The nanobody in this study covers a patch of cereblon, from the aphid Schizaphis graminum, built mostly from strands and loops. Hydrophobic side chains and histidines sit there alongside a positively charged arginine and lysine. Every complex described here is a model, so the binding outcomes are predictions, with nothing measured.

Target sequence: MQKFMCARSGCGIPICNMSNVFPMSPEGPQGTYCNSWGKIHDMITVTELDEDLNVTTVGTPSTECCWFPGYQWTIIMCPNCHSHLGWNYLVEDNLPLTPKLFYGLCVSAITSIKDYLVPDRERLEEINDGEMLITF

Starting nanobody: EVQLQASGGGLVQAGGSLRLSCAASRSLSDFISMGWYRQAPGKQRELVASIFIDGKTNYPDSVKGRFAISRDNAENTVYLQMNSLKPEDTAVYYCNTELDADDEFWGQGTQVTVSS

A model of the two together, with the target as the first chain:
């Protein structure tokens, strides 16, 4: 089974199974998102983190400039090296959206043991480094 | 771009104290996290203190209770107060800041030497 690992030099703890990748947007599980300051993040969405991984959350949930309507985001940090991993996304109260909780991982924050991608559909696309790209 | 200037290292007797400073070239409120790392010869670099944008701090057991990270937003400076120093604390200490997963920055090291 292939895993994403924390990419910080000297860390490398496991984050989640690569099989947890899912397409949260029509463009696929990996996308480019621009925050309110103009910073561009390359992000991949996953359904779950490893059960024993206790990510550090920073701040409180916010809906400001959220890239996924109906969700609130919270910053998540690696529990081992404290580098920024990305965000969790929790559905706003009483909205009938699925999934209720998912995670966006900054591609720069993760690396993999093996170089492949498992697409959920034909138009998806990738983890870098010679990985099979998910295309739309 | 972020420039970090670490200072305050030196030679100190066991049981003594030092305070390290890390001056940043931009507002500390822009960083999601700030921290101090150390590396002794032949060892891997290790985290010794971190402070997040929300004020939470974190320390490994080896320094918990002896080291304290703090910041002064008016001076754009992060501090590491090191008390009850031991010879095993001898290392080069580096400060680090992170805007996000894509942008982290490192200061040049400052040597701390604790004599027995």
């Amino acid at each position: 089974m292939q895993k994403f690992m924390c990419a910080r030099s000297g860390c490398g703890i496991p984050i989640c199974n690569m099989s947890n990748v899912f397409p949260m947007s029509p463009e696929g599980p990996q996308g480019t998102y621009c925050n309110s300051w103009g910073k561009i993040h390359d992000m991949i969405t996953v359904t779950e983190l490893d059960e024993d991984l206790n990510v550090t959350t920073v701040g409180t949930p916010s809906t400001e400039c959220c890239w996924f309507p109906g969700y609130q985001w919270t910053i998540i940090m690696c529990p081992n090296c404290h580098s920024h991993l990305g965000w969790n996304y929790l559905v706003e109260d009483n909205l009938p959206l699925t999934p209720k909780l998912f995670y966006g991982l900054c591609v720069s924050a993760i690396t993999s043991i093996k170089d492949y991608l498992v697409p959920d559909r034909e138009r998806l696309e990738e983890i870098n480094d010679g990985e099979m790209l998910i295309t739309f | 771009e972020v420039q970090l200037q670490a200072s305050g290292g030196g030679l100190v007797q066991a049981g003594g104290s030092l305070r390290l400073s890390c001056a940043a070239s931009r507002s500390l409120s822009d960083f999601i996290s700030m921290g101090w790392y150390r590396q002794a010869p032949g060892k891997q670099r290790e985290l010794v203190a971190s402070i997040f944008i929300d004020g939470k701090t974190n320390y490994p057991d080896s320094v918990k209770g002896r080291f304290a990270i703090s910041r002064d937003n008016a001076e754009n400076t992060v501090y590491l107060q090191m008390n009850s120093l031991k010879p095993e604390d001898t290392a080069v200490y580096y400060c680090n800041t992170e805007l996000d997963a894509d942008d982290e920055f490192w200061g040049q090291g400052t040597q701390v030497t604790v004599s027995s």

Residues are numbered sequentially along each chain, without an antibody numbering scheme. Each variant is made from the current lead and compared with it, beginning with the starting nanobody.

## D103Q in CDR3

D103Q is disfavored by the calculation. The original aspartate forms a salt bridge with target K39, and with neutral glutamine the model cannot settle on a reliable complex. The lost charge pairing is a plausible cause.

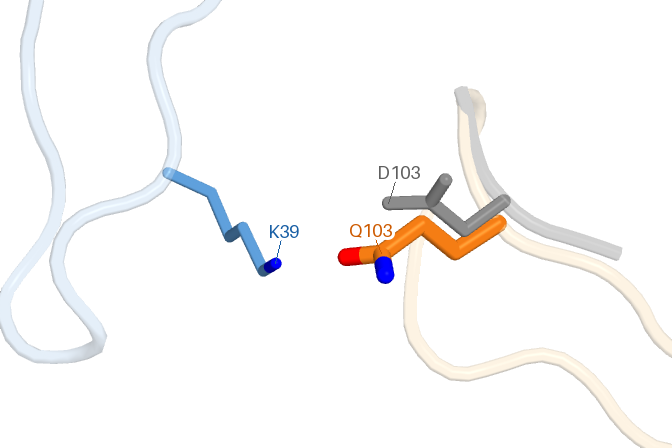
D103Q beside target K39, with the old side chain in gray, the new one in orange and target residues in blue. Here and below, any dashes link polar atoms that lie close in one sampled model; some don't hold up in repeat predictions, and the text doesn't count them.

## I32F in CDR1

With I32F, computed binding goes down. Isoleucine rests against target I75, M77 and H84, while the phenylalanine variant has no dependable placement. A rigid ring may be too bulky for this largely hydrophobic spot.

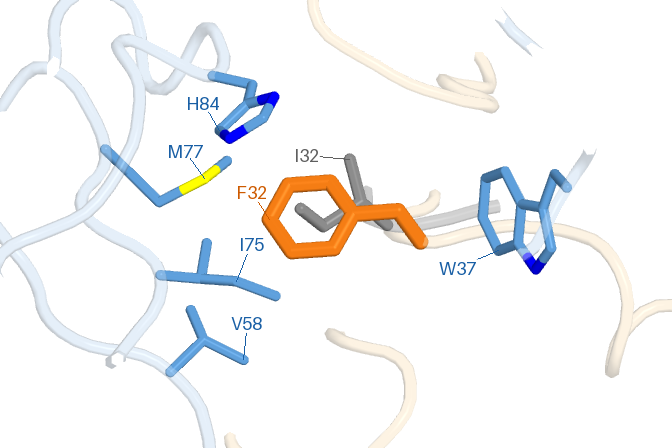
I32F with target W37, V58, I75, M77 and H84.

## D54Y in CDR2

D54Y ranks worse in the prediction. Aspartate lies against target V58 and hydrogen-bonds to the backbone of G59. Tyrosine leaves the binding geometry uncertain, perhaps because it cannot reproduce that short-range bond.

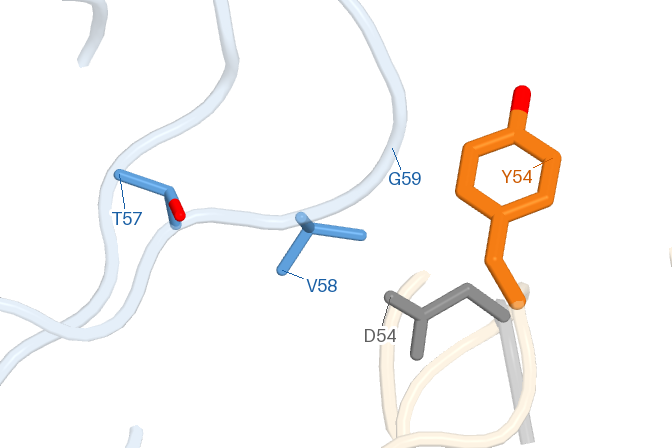
D54Y near target T57, V58 and G59.

## N58Y beside CDR2

N58Y comes out far ahead in the prediction and becomes the current lead. Asparagine both touches and hydrogen-bonds to target H82. Tyrosine keeps only the packing, and binder S50 also loses its hydrogen bond to H82. A broad aromatic face against the histidine seems to be worth more than those polar links.

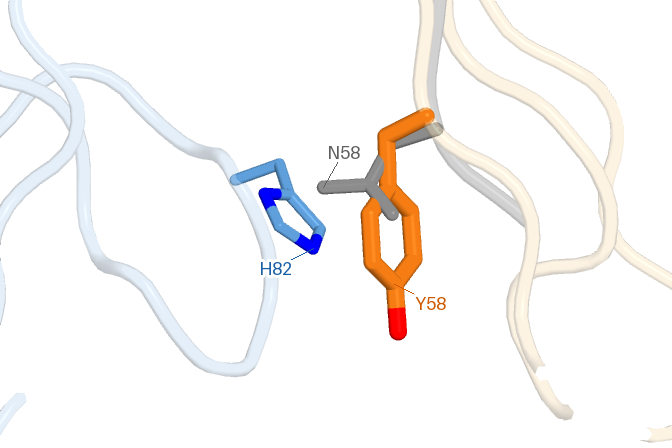
N58Y next to target H82.

## D102S in CDR3

D102S is expected to reduce affinity. In the current lead, aspartate contacts target K39, forms a salt bridge with it and hydrogen-bonds to target S108. Serine retains only the S108 bond, and binder D100 loses its own bridge to K39. The lysine appears to favor a cluster of acidic partners.

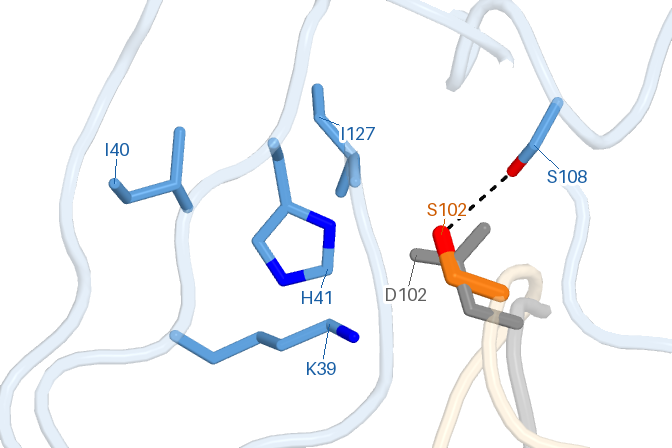
D102S with target K39, I40, H41, S108 and I127.

## D54N in CDR2

Computed binding falls sharply with D54N. Aspartate fits against target V58 and G59 and bonds to the G59 backbone, but the asparagine variant cannot be positioned with confidence. Since the two side chains are similar in size, the charge or hydrogen-bond accepting ability of the carboxylate probably matters.

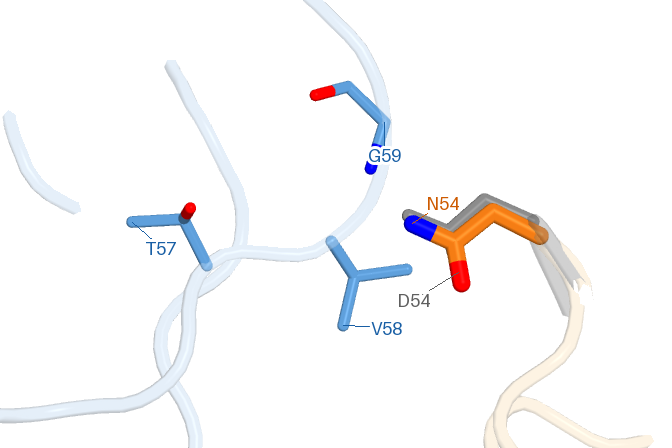
D54N alongside target T57, V58 and G59.

## E98I in CDR3

E98I comes out behind in the prediction. Glutamate pairs with target R8, lies against S83 and H84, and hydrogen-bonds to the H84 backbone, whereas isoleucine only grazes the area.

Elsewhere, binder D30 gains contact with target W37, and binder S50 with target H82. However, binder D54 loses touch with target V58, and binder D100 and D102 lose their bridges to target K39. This suggests that the glutamate helps align the wider interface.

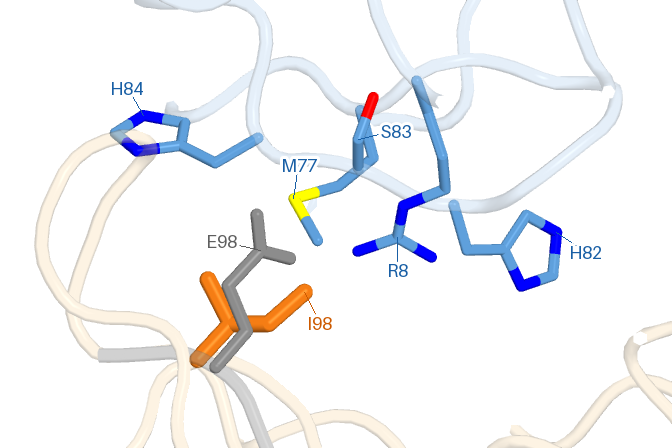
E98I among target R8, M77, H82, S83 and H84.

## F52L in CDR2

F52L leaves computed binding about level and is not adopted. Phenylalanine spans target T56, V58, M77 and H82, while leucine keeps only M77. Binder L47 loses contact with target H82, and binder D102 loses its salt bridge. New contacts may compensate: binder S50 meets target H82, and the backbone of binder A101 bonds to target S108.

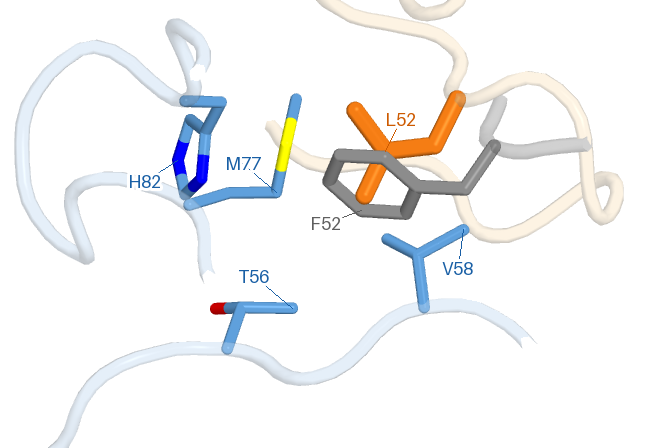
F52L with target T56, V58, M77 and H82.

## S33D in CDR1

The calculation strongly disfavors S33D. Serine only brushes target M77 and H82, yet aspartate leaves the complex poorly defined. Placing a charge beside methionine, where it could be shielded from water, may be costly.

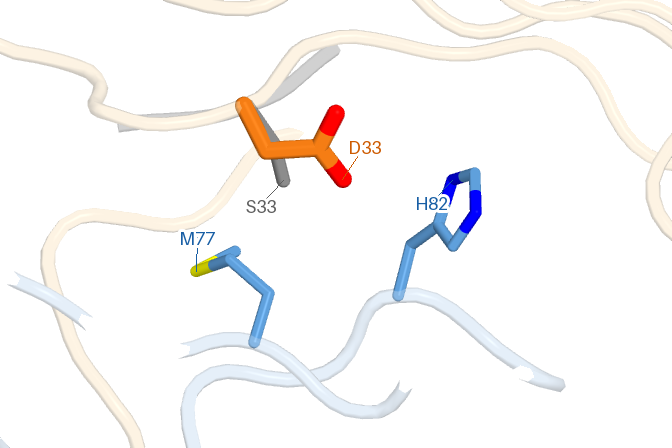
S33D near target M77 and H82.

## D30Y in CDR1

D30Y ranks far better in the prediction and joins N58Y in the current lead. Aspartate makes only glancing contact with target W37, and tyrosine has no consistent partner in this variant's modeling. Binder D102 also stops packing against target K39. The contacts do not explain the gain.

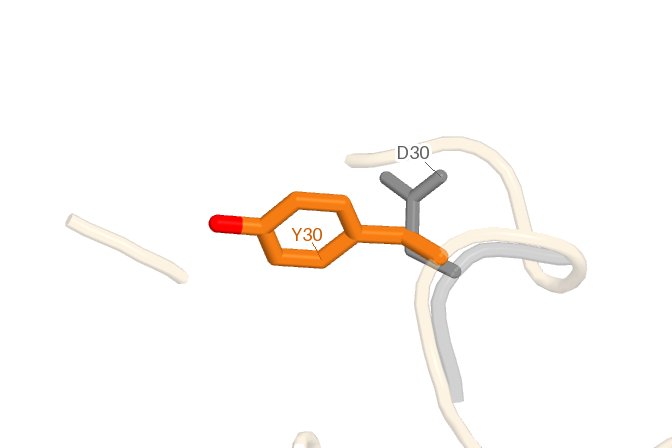
D30Y, with no target residue close enough to be drawn.

## S50R at the start of CDR2

S50R is expected to enhance affinity, so the current lead now carries it along with D30Y and N58Y. Both serine and arginine merely skim target H82, leaving the reason for the improvement unclear.

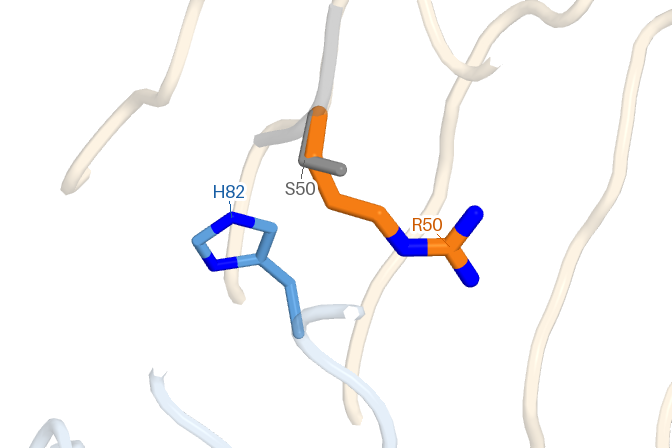
S50R beside target H82.

## D100G in CDR3

D100G sends computed binding down steeply. Aspartate bridges to target K39 and rests on H41, while glycine makes just a faint contact with target H84. Binder D103 gains packing against K39, but the backbone of binder A101 loses its bond to target S108. Glycine removes a charge and may also loosen the loop.

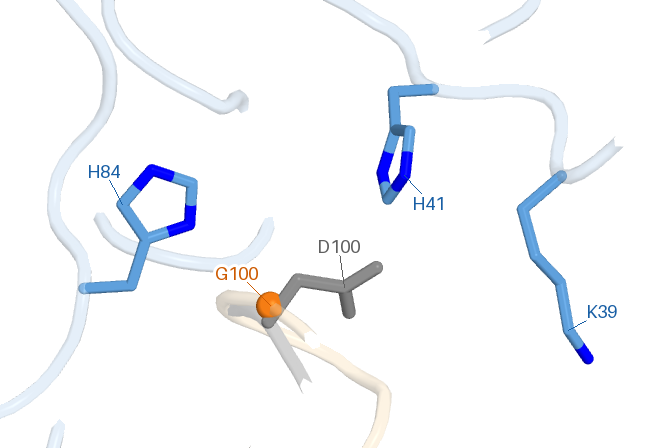
D100G with target K39, H41 and H84.

## K56W in CDR2

K56W falls far behind in the prediction. Lysine hydrogen-bonds to the backbone of target T57, and tryptophan finds no lasting contact. Either the missing bond or the bulky ring could be responsible.

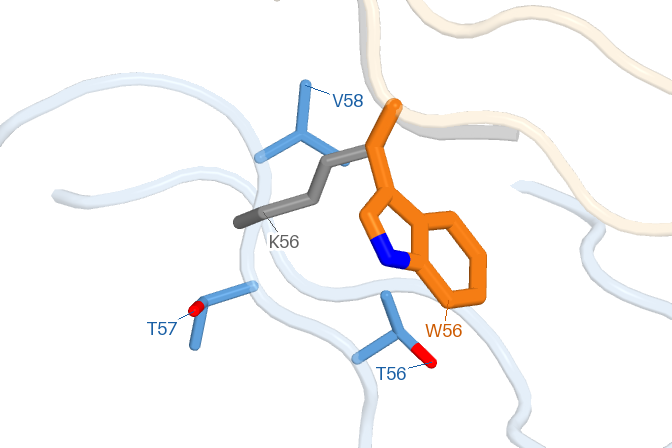
K56W near target T56, T57 and V58.

## D54L in CDR2

D54L is strongly disfavored by the calculation. Leucine hardly reaches target G59, giving up aspartate's backbone bond and its packing on V58 and G59, although binder K56 gains contact with target T56. With tyrosine and asparagine also ranking worse, this position seems to need the carboxylate itself.

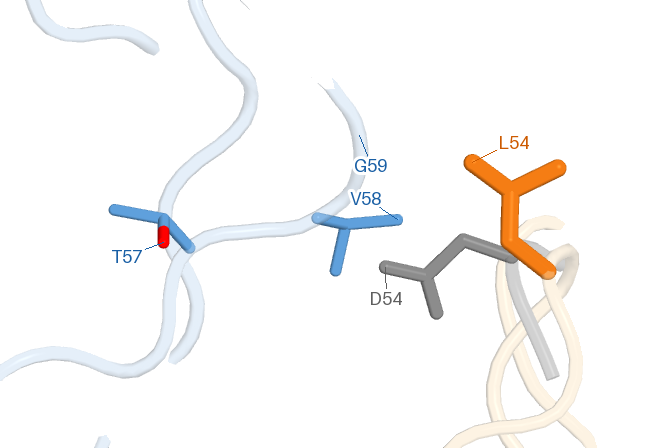
D54L against target T57, V58 and G59.

## K56S in CDR2

K56S makes little difference to computed binding, and the current lead keeps its lysine. Serine loses the bond to the target T57 backbone and forms no stable replacement. That bond therefore looks dispensable, which points to bulk as the likelier problem with tryptophan.

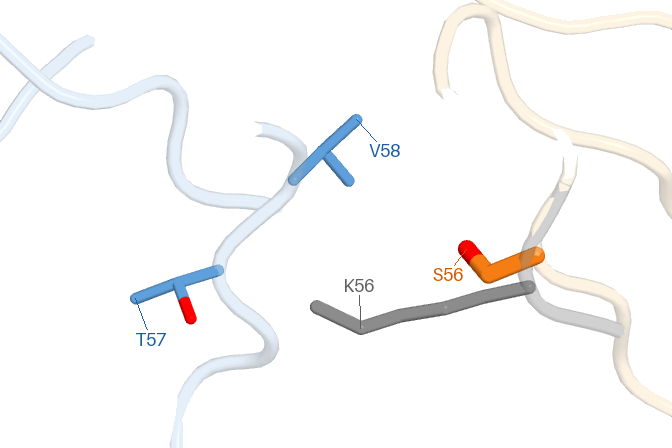
K56S near target T57 and V58.

## I32L in CDR1

The prediction puts I32L roughly even with the current lead, which stays unchanged. Leucine touches target I75, M77 and H84 just as isoleucine does. Given the phenylalanine result, this spot appears to suit a medium-sized aliphatic side chain with either branching pattern.

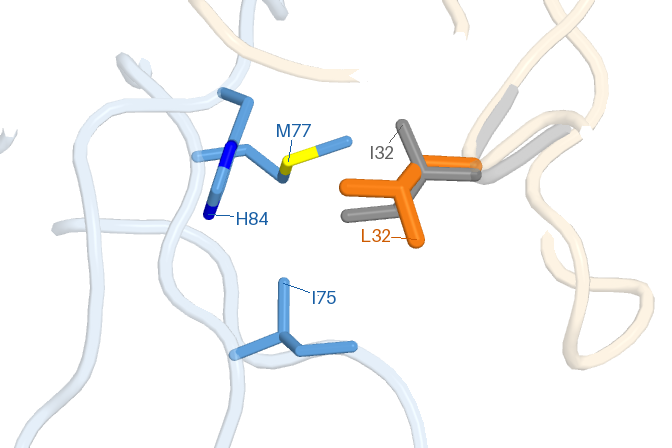
I32L with target I75, M77 and H84.

## D100Y in CDR3

D100Y is expected to reduce affinity greatly. Tyrosine lies against target K39 and H41 but cannot form aspartate's salt bridge. Binder D102 loses its bridge too, while gaining packing on target S108, and binder A101 loses its backbone bond to S108. Glycine and tyrosine differ widely in size, so the missing negative charge is the likely common cause.

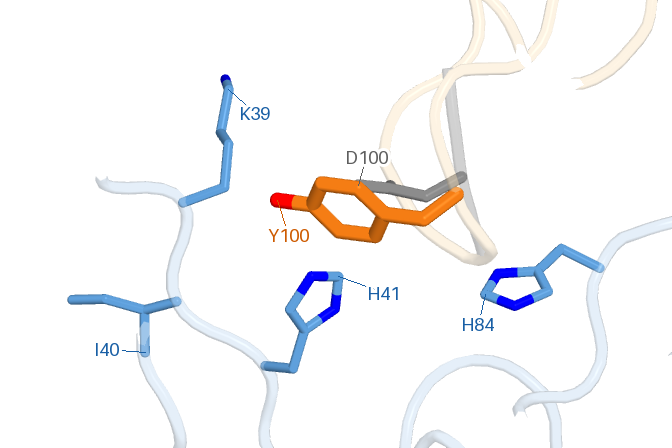
D100Y with target K39, I40, H41 and H84.

## E104D in CDR3

E104D ranks about the same in the prediction and is not carried forward. Glutamate forms a salt bridge with target R8, which the shorter aspartate scarcely reaches. That bridge may be expendable because binder E98 also pairs with the arginine.

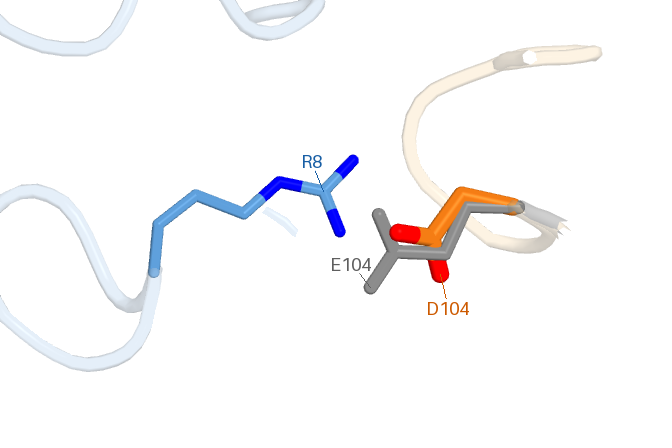
E104D beside target R8.

## The resulting design

The best design combines D30Y, S50R and N58Y, and its computed binding is far better than that of the starting nanobody. Its interface is modeled with confidence. In this model binder Y30 rests against target W37, a possible benefit that was not steady when the mutation was first introduced.

Final nanobody: EVQLQASGGGLVQAGGSLRLSCAASRSLSYFISMGWYRQAPGKQRELVARIFIDGKTYYPDSVKGRFAISRDNAENTVYLQMNSLKPEDTAVYYCNTELDADDEFWGQGTQVTVSS

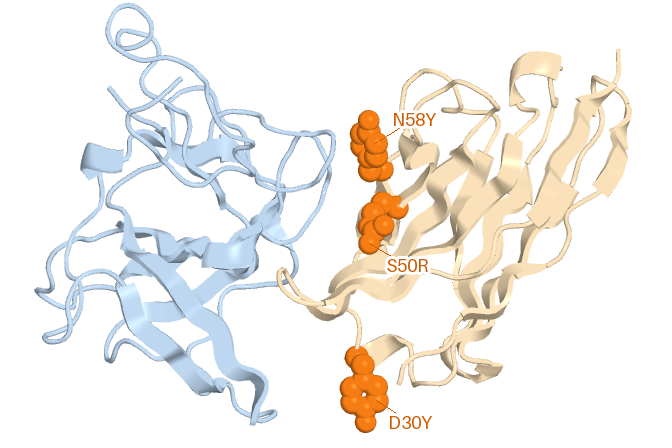
The whole final complex, with the target in pale blue, the binder in pale orange and side chains that differ from the start as orange spheres.

## What this target wants

The predictions favor an acidic CDR3. Binder D100, D102 and D103 gather around target K39, while binder E98 engages target R8 and the H84 backbone. In CDR2, they favor keeping binder D54 at the backbone of target G59.

For packing, they favor tyrosine at binder position 58 against target H82, isoleucine or leucine at 32 against target I75, M77 and H84, and phenylalanine or leucine at 52 against target M77. Binder Y30 and R50 are also favored, for less certain reasons.

Binder position 56 tolerates serine and 104 tolerates aspartate. The changes to avoid, according to the calculations, are neutral replacements at 54, 98, 100, 102 or 103, large rings at 32 or 56, and aspartate at 33.